A phenylalanine on a loop, with a largely hydrophobic stretch of helices beside it, marks this site on the target, a bacterial polymerase beta nucleotidyltransferase domain-containing protein.

Target sequence: MMERLFRSKLRAKILGWFFTHVDERFFVRQLQSLLTEDSTNLSRELARLESLKILISETEGRQKYFKVNKDCPFYEEMKGLVFKTIGVVGTIKKSLEKVPGIKYAFIYGSFAKNQEHMESDIDLMVIGKGNLDEMEEMISQAENQLRRTISITSYSLKEFREKAGLKDPFILNVLKEPKVMLIGNKDEIRRP

Starting design, a 64-residue minibinder: QLTKEQKREIGEIMLELLKEFEEIGSSESILKALKSVKKFFKNHGISEDLIKEIEELMKEIESQ

Predicted starting complex, target first:
């Protein structure tokens, strides 16, 4: 299955970075530092992605930089796939992991139903004892990186289960609709 | 203009990204991503055998 896993992970890092920073250019040395990767493997993958017209490069002085090729016929589809999968999930999860006490966290709404547009809000539910000010600060950083608004709804576990027991329409709807889990197990959320 | 081989290679890259997403996402979210990629492959004439690979992976995930 995954003898190519090392190359696959490097490629995912590269694509995830570029497609969350589509208007920026990066020199190879910058990418080595940002992605913590070996220069030989990085240069080889960048050249391959350029040959496929996913990235383009130009030389400025003695340095070569890369940026996303927005003229690629697959640009919008690739951006949507990478952004939704690796870009959004990875970024938000990383920010939330800095906040102790979170028991469950998931994305719901249009993003989870695969009905989002690139400018749609990302609906985030957080359940647990996480400090609200810390959580909002970390998510603000994710918002800046993603250039998307993240709409947070937060409950303690007790509050969430009380509202579910009272058949709160919003909570029931969230429980039955698709979710992208970031922290915790989906089946555990459904248990009273 | 991309060649048939380049289109196939782009399709393979998208499948590799989905397998990385499987490591960090839920079965429901990966199934939705697979459906989206399948639609993309059909719309852009990407290899029919890659489309079949997506369908087999979806069935495997749904049977678990």
């Amino acid at each position: 299955m995954m003898e190519r896993l090392f190359r696959s992970k490097l490629r995912a890092k590269i694509l995830g970075w570029f497609f969350t920073h589509v208007d920026e250019r990066f020199f190879v040395r910058q990418l080595q530092s940002l992605l913590t990767e070996d220069s030989t493997n990085l240069s080889r993958e960048l050249a391959r992605l350029e040959s496929l017209k996913i990235l383009i490069s130009e030389t400025e002085g003695r340095q070569k930089y890369f940026k996303v090729n927005k003229d690629c016929p697959f640009y919008e589809e690739m951006k949507g796939l990478v952004f939704k999968t690796i870009g959004v999930v990875g970024t938000i999860k990383k920010s939330l992991e800095k906040v102790p006490g979170i028991k469950y966290a998931f994305i719901y709404g249009s993003f989870a139903k695969n009905q989002e547009h690139m400018e749609s809000d990302i609906d985030l539910m957080v359940i647990g004892k996480g400090n609200l000010d810390e959580m909002e600060e970390m998510i603000s950083q994710a918002e800046n990186q993603l250039r998307r608004t993240i709409s947070i709804t937060s409950y303690s576990l007790k509050e969430f289960r009380e509202k579910a027991g009272l058949k709160d329409p919003f909570i029931l709807n969230v429980l039955k609709e698709p979710k992208v889990m970031l922290i915790g197990n989906k089946d555990e959320i459904r248990r009273p | 203009q991309l060649t048939k081989e380049q289109k196939r290679e782009i399709g393979e890259i998208m499948l590799e990204l989905l397998k990385e997403f499987e490591e960090i996402g839920s079965s429901e979210s990966i199934l939705k991503a697979l459906k989206s990629v399948k639609k993309f492959f059909k719309n852009h004439g990407i290899s029919e055998d890659l489309i079949k690979e997506i369908e087999e992976l979806m069935k495997e995930i749904e049977s678990q």

All structures and binding effects here are model predictions, and experiments might show otherwise.

The binder's first helix made most of the starting interface. Its I10 lay against that phenylalanine, target F74, while its M14, L17, L18 and F21 followed the target surface from M78 to V89. Its glutamates paired with target arginines and a lysine nearby. From the second helix, binder F40 and H44 also met target F74.

## Candidate 1: L2I/E23D

L2I/E23D left predicted affinity about the same. In the binder's N-terminal loop, isoleucine kept the leucine's contact with target K53 but lost F74. On the first helix, the shorter D23 gave up the salt bridge to target K9, while binder E20 gained a hydrogen bond to target S8. The bridge seemed dispensable, and the starting design remained the current lead.

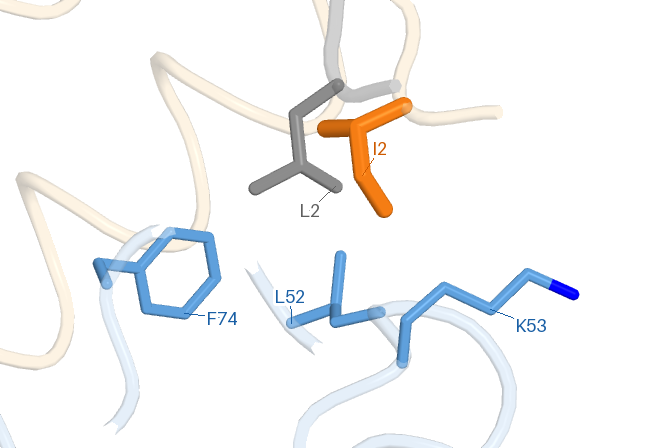
L2I beside target L52, K53 and F74, with the old side chain gray, the new one orange and target residues blue. These views use one predicted model apiece and draw its polar contacts as dashes; the discussion ignores those that don't recur across predictions.

## Candidate 2: K7W/I13Q

With K7W/I13Q, predicted affinity fell sharply. On the first helix, K7 had only grazed target F74, whereas I13 had rested against target R11. The variant could not be placed reliably, so its contacts were unknown. I suspected the loss of the hydrophobic isoleucine, though the bulky tryptophan could have contributed.

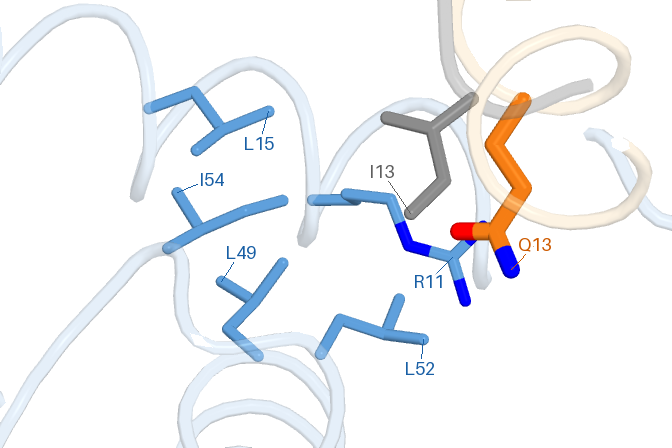
I13Q overlaid on the earlier pose, near target R11, L15 and L52.

## Candidate 3: S36Y

S36Y made no real difference to predicted binding. The serine, on the second helix, had no consistent partner; tyrosine reached target E77, and the backbone of binder I24 gained a hydrogen bond to target K93. The added contact brought no evident benefit, and the swap was dropped.

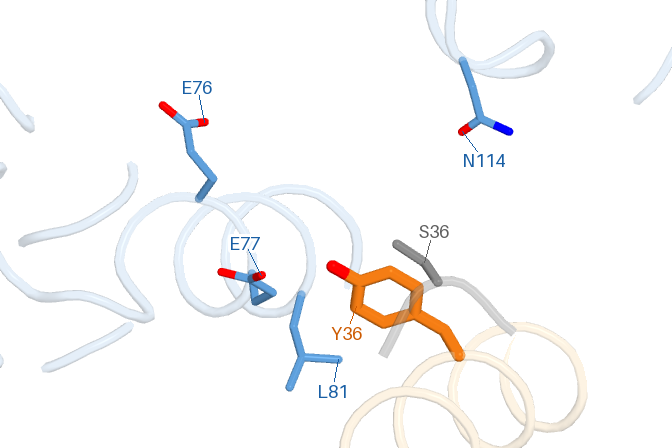
S36Y with target E76, E77, L81 and N114.

## Candidate 4: H44Q

H44Q came out level with the current lead in the prediction. The second-helix histidine had leaned on target F74, while glutamine merely brushed P73. The binder shifted, bringing its I13 onto target M78 and its I24 onto T85, but pulling its L17 off target A12, L15 and I86. Gains and losses may have cancelled.

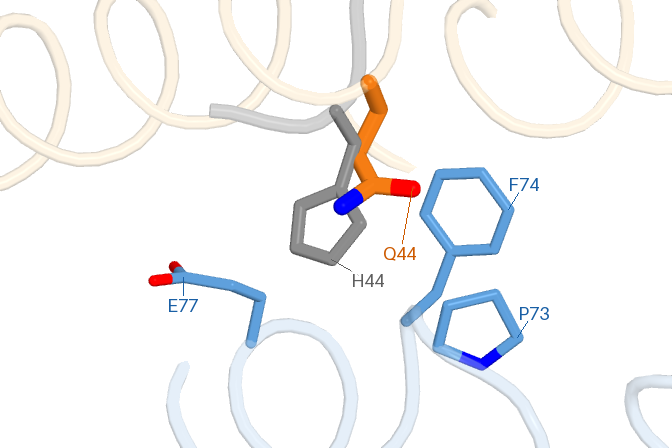
H44Q beside target P73, F74 and E77.

## Candidate 5: I13E/F40Y

I13E/F40Y was a far poorer predicted binder. The old residues had met the target at R11 and at F74 and E77, respectively; the new ones had no trustworthy placement. Glutamate might seem a natural partner for arginine, but target leucines also surround this spot and could make a charge costly. The tyrosine's share could not be separated.

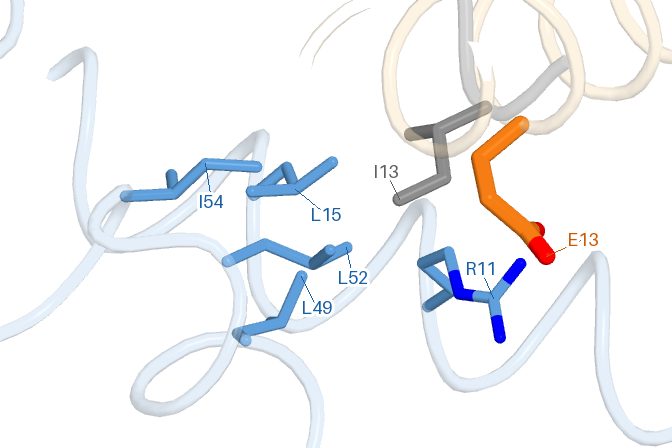
I13E superposed on the earlier pose, among target R11, L15, L49 and L52.

## Candidate 6: E9D/I10F

E9D/I10F, both on the first helix, came out behind in the prediction. Aspartate still touched target L52 but lost the salt bridge to R48. Phenylalanine extended from target F74 to I54 and M78, and binder I13 gained target L52. However, binder Q6 lost its hold on target S51 and L52, and binder L2 left target K53. Either the shortened acid or crowding by the ring could have loosened this end.

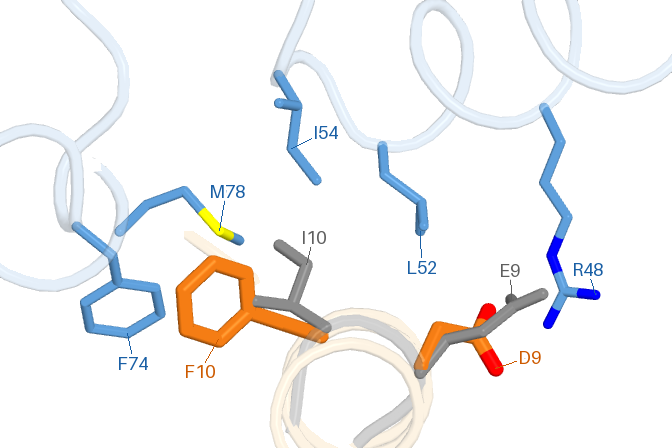
E9D and I10F with target R48, L52, I54, F74 and M78.

## Candidate 7: L2I/F21W

Predicted affinity held steady with L2I/F21W. This time I2 retained both target K53 and F74. On the first helix, tryptophan kept target T85 and traded V89 for K84. As the binder moved, its gains included I13 on target M78 and M14 on target F74, while its L17 left target A12 and L15. The larger ring seemed tolerated, but neither swap was kept.

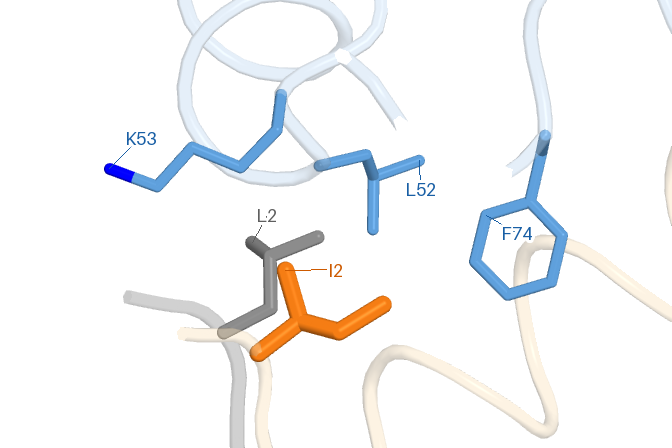
L2I near target L52, K53 and F74.

## Candidate 8: I13Q/F21K

I13Q/F21K was expected to be a much weaker binder. It replaced hydrophobic side chains that had covered target R11, T85 and V89 with polar ones, and no dependable binding mode emerged. Stripping nonpolar surface from the first helix was a plausible cause, though neither swap was isolated.

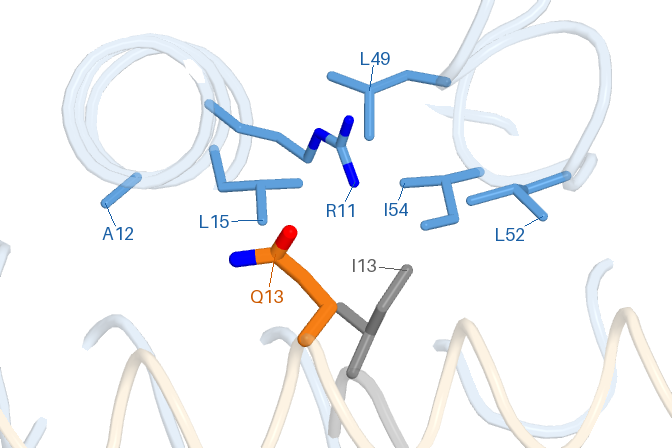
I13Q with target R11, A12, L15 and L52.

## Candidate 9: E16Q

E16Q was expected neither to help nor to hurt. Neutralizing this first-helix residue exchanged salt bridges to target R4 and R11 for contact with L5. In the shifted pose, binder E20 lost target K9, but binder E9 picked up target R11, perhaps compensating.

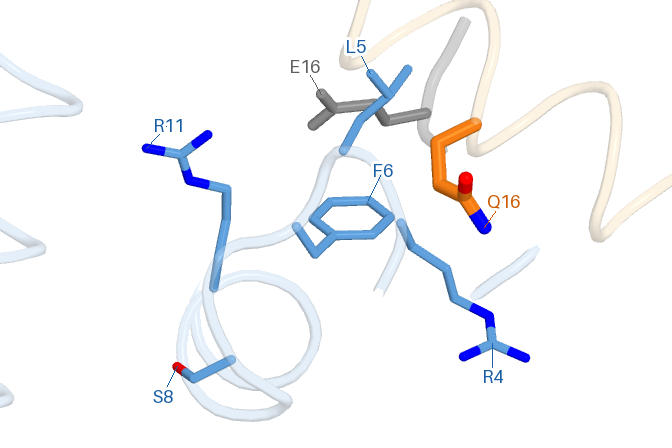
E16Q among target R4, L5, S8 and R11.

## Candidate 10: I13Q/S29V

Predicted affinity fell with I13Q/S29V. Binder S29, on the second helix, had scarcely reached target V180, and the variant's position was too uncertain to read. Every candidate lacking binder I13 had now fallen behind, whatever the accompanying swap, which implicated its packing against target R11 without proving the point.

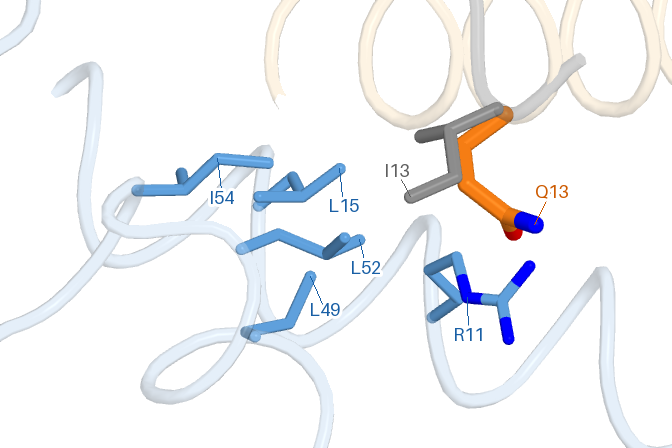
I13Q laid onto the earlier pose, beside target R11, L49, L52 and I54.

## Candidate 11: L17Y

L17Y was a poorer predicted binder. In the middle of the first helix, tyrosine retained target A12, L15 and I86, added L81 and V82, and hydrogen-bonded to T85 and the I86 backbone. These richer contacts did not explain the result; fitting a large, polar-tipped ring into a hydrophobic patch may have carried a cost.

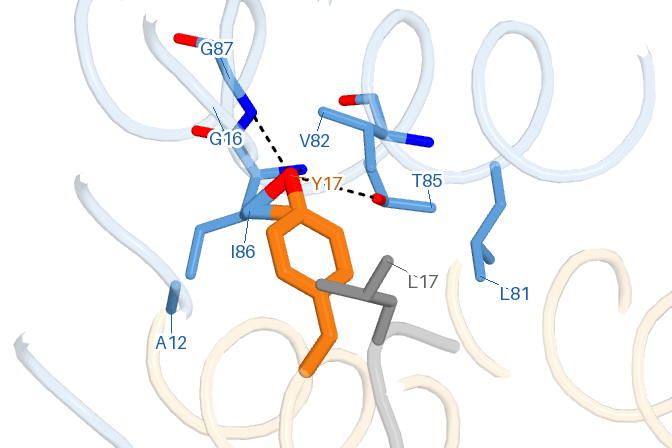
L17Y with target A12, L81, V82, T85 and I86.

## Candidate 12: K35R/F40A

Predicted affinity rose with K35R/F40A, which became the current lead. Both swaps lay on the second helix. Neither residue at position 35 engaged the target steadily, while alanine still reached target F74 and E77. The binder resettled: its L2 moved from target F74 to L52, its E9 gained target R11, and its L17 gained target V82. Binder M14 lost target L81, and binder E16 its bridge to R11. Removing the ring may have allowed better seating, although an effect of the arginine could not be excluded.

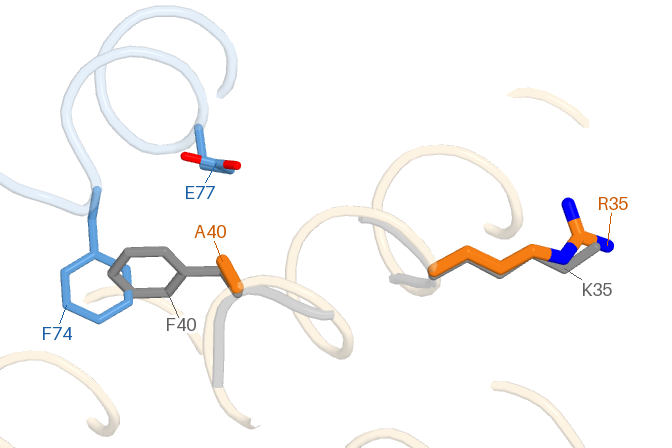
F40A and K35R with target F74 and E77, the old binder overlaid on the new pose.

## Candidate 13: L17M/H44V

L17M/H44V came out behind the new lead in the prediction. Methionine kept target L81, V82 and I86 and added L15. Valine touched only target F74, where histidine in this pose had also met P73. Methionine's flexibility or the lost proline contact could have been responsible.

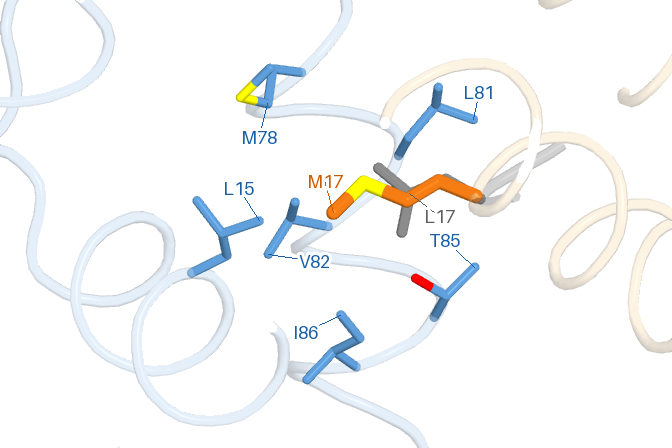
L17M among target L15, L81, V82 and I86.

## Candidate 14: M14L/I24Y

The first-helix pair M14L/I24Y left predicted binding essentially unchanged. Leucine preserved the methionine's contacts with target E77 and M78 and added F74, while tyrosine exchanged target T85 and V180 for V89. Both positions seemed to accept another largely hydrophobic side chain, and the current lead stood.

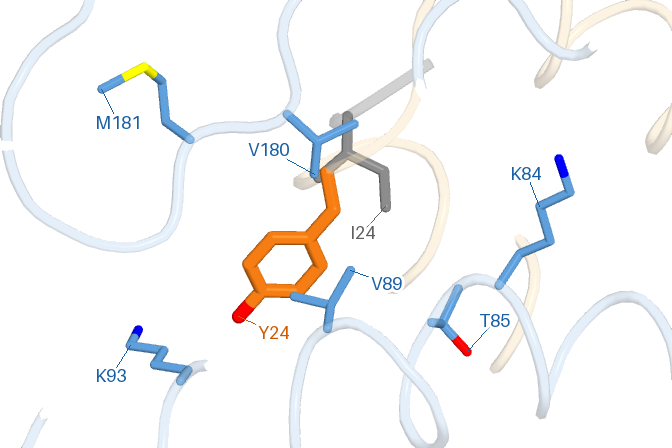
I24Y with target T85, V89, K93 and V180.

## Candidate 15: Q6I/I24Q

Q6I/I24Q, at opposite ends of the first helix, was expected to hurt binding. Isoleucine stayed against target L52 but could not supply the glutamine's hydrogen bond to the S51 backbone. Binder Q24 only skimmed target T85 and K93, where isoleucine had rested on T85 and V180, and binder L17 lost target V82. Either end could have accounted for the decline.

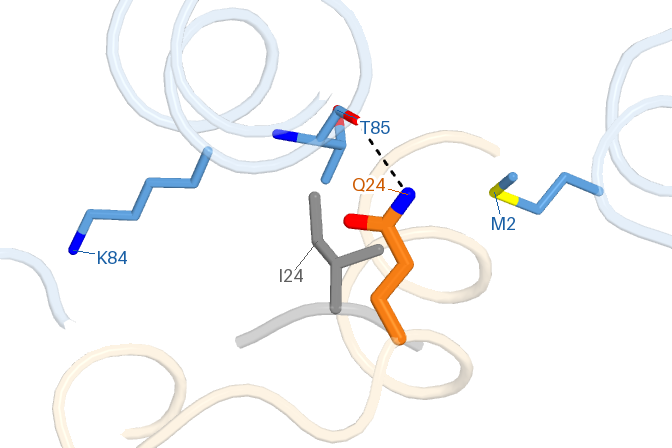
I24Q near target M2, K84 and T85, with the old binder superposed on the new pose.

## Candidate 16: H44F

H44F was expected to be a stronger binder and became the current lead, retaining K35R/F40A. Phenylalanine met the same target residues as histidine, P73 and F74. With the partners unchanged, I inferred that a less polar side chain better suited this nonpolar loop.

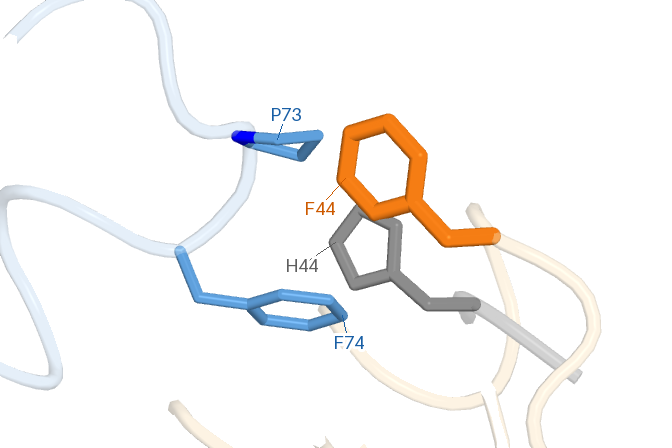
H44F against target P73 and F74.

## Candidate 17: S26Y/F41K

S26Y/F41K came out far behind in the prediction. In the current lead, loop residue S26 had hydrogen-bonded to the backbone of target N114, and second-helix F41 had touched target F74. No reliable complex was obtained. Losing the hydrogen bond or putting a charge beside the target's ring could each have been disruptive.

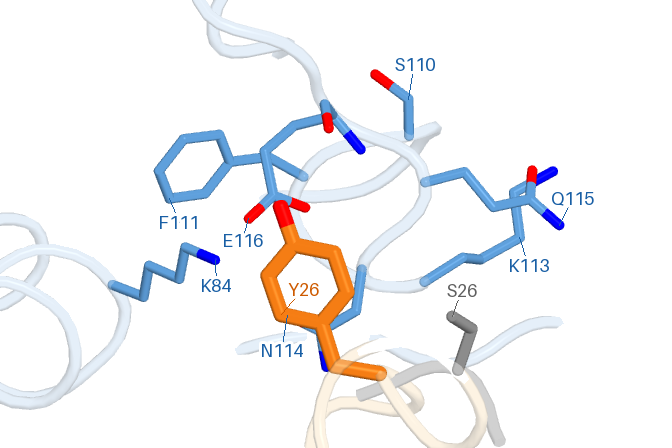
S26Y overlaid on the earlier pose, near target K113, N114 and Q115.

## Candidate 18: S29E/F44V

S29E/F44V was a better predicted binder, and both swaps were kept. The serine had grazed target N114 and Q115, whereas glutamate had no steady partner. Valine held target P73 and released F74. Meanwhile, binder L17 gained target I86, binder E20 reached target T85, and binder S36 hydrogen-bonded to target E77. Valine had fallen behind alongside L17M, when it missed P73, so its value may depend on context; neither swap here could take sole credit.

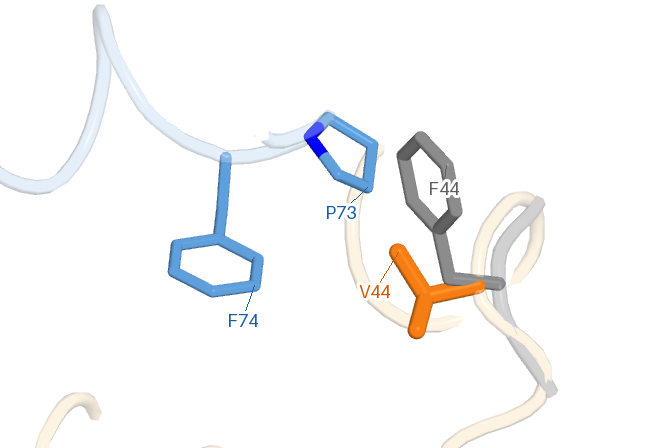
F44V beside target P73 and F74, with the old binder laid onto the new pose.

## The final design and what the target wants

Candidate 18 was the best overall, carrying S29E/K35R/F40A/H44V relative to the start. It was a far better predicted binder, with a confidently modelled interface.

Final sequence: QLTKEQKREIGEIMLELLKEFEEIGSSEEILKALRSVKKAFKNVGISEDLIKEIEELMKEIESQ

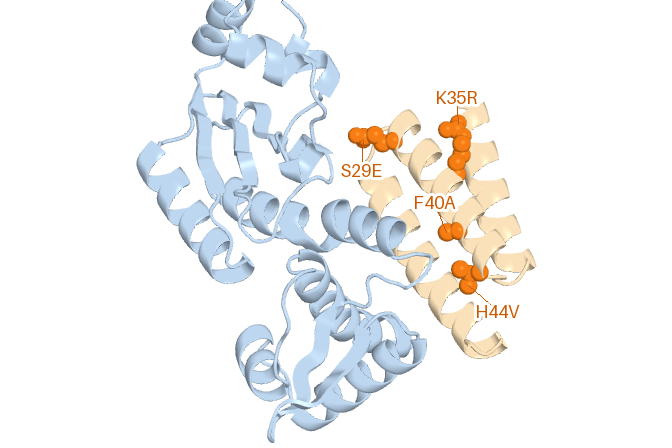
The final complex, with the target pale blue, the binder pale orange and side chains changed from the start as orange spheres.

The predictions favored a hydrophobic face on the binder's first helix: I10 against target L52 and F74, I13 against R11, M14 against E77 and M78, L17 against L81, V82 and I86, and L18, F21 and I24 around L81 and T85. Near the helix's beginning they favored polar side chains with reach, binder Q6 for the target S51 backbone and binder E9 for target R11 and R48. The original salt bridges from binder E16 and E23 appeared optional.

All the retained swaps lay on the second helix, where the predictions favored a small residue at position 40 and a nonpolar one at 44 touching target P73. Only H44F showed a gain on its own, and binder E29 and R35 had no clear interface role.

The changes to avoid, mostly judged from paired swaps, were polar residues at binder position 13, lysine in place of F21 or F41, large rings at 10 or 17, and loss of the polar contacts at 6 and 9. Overall, the predictions favored side chains that fitted the hydrophobic surface over bulkier ones that simply touched more of it.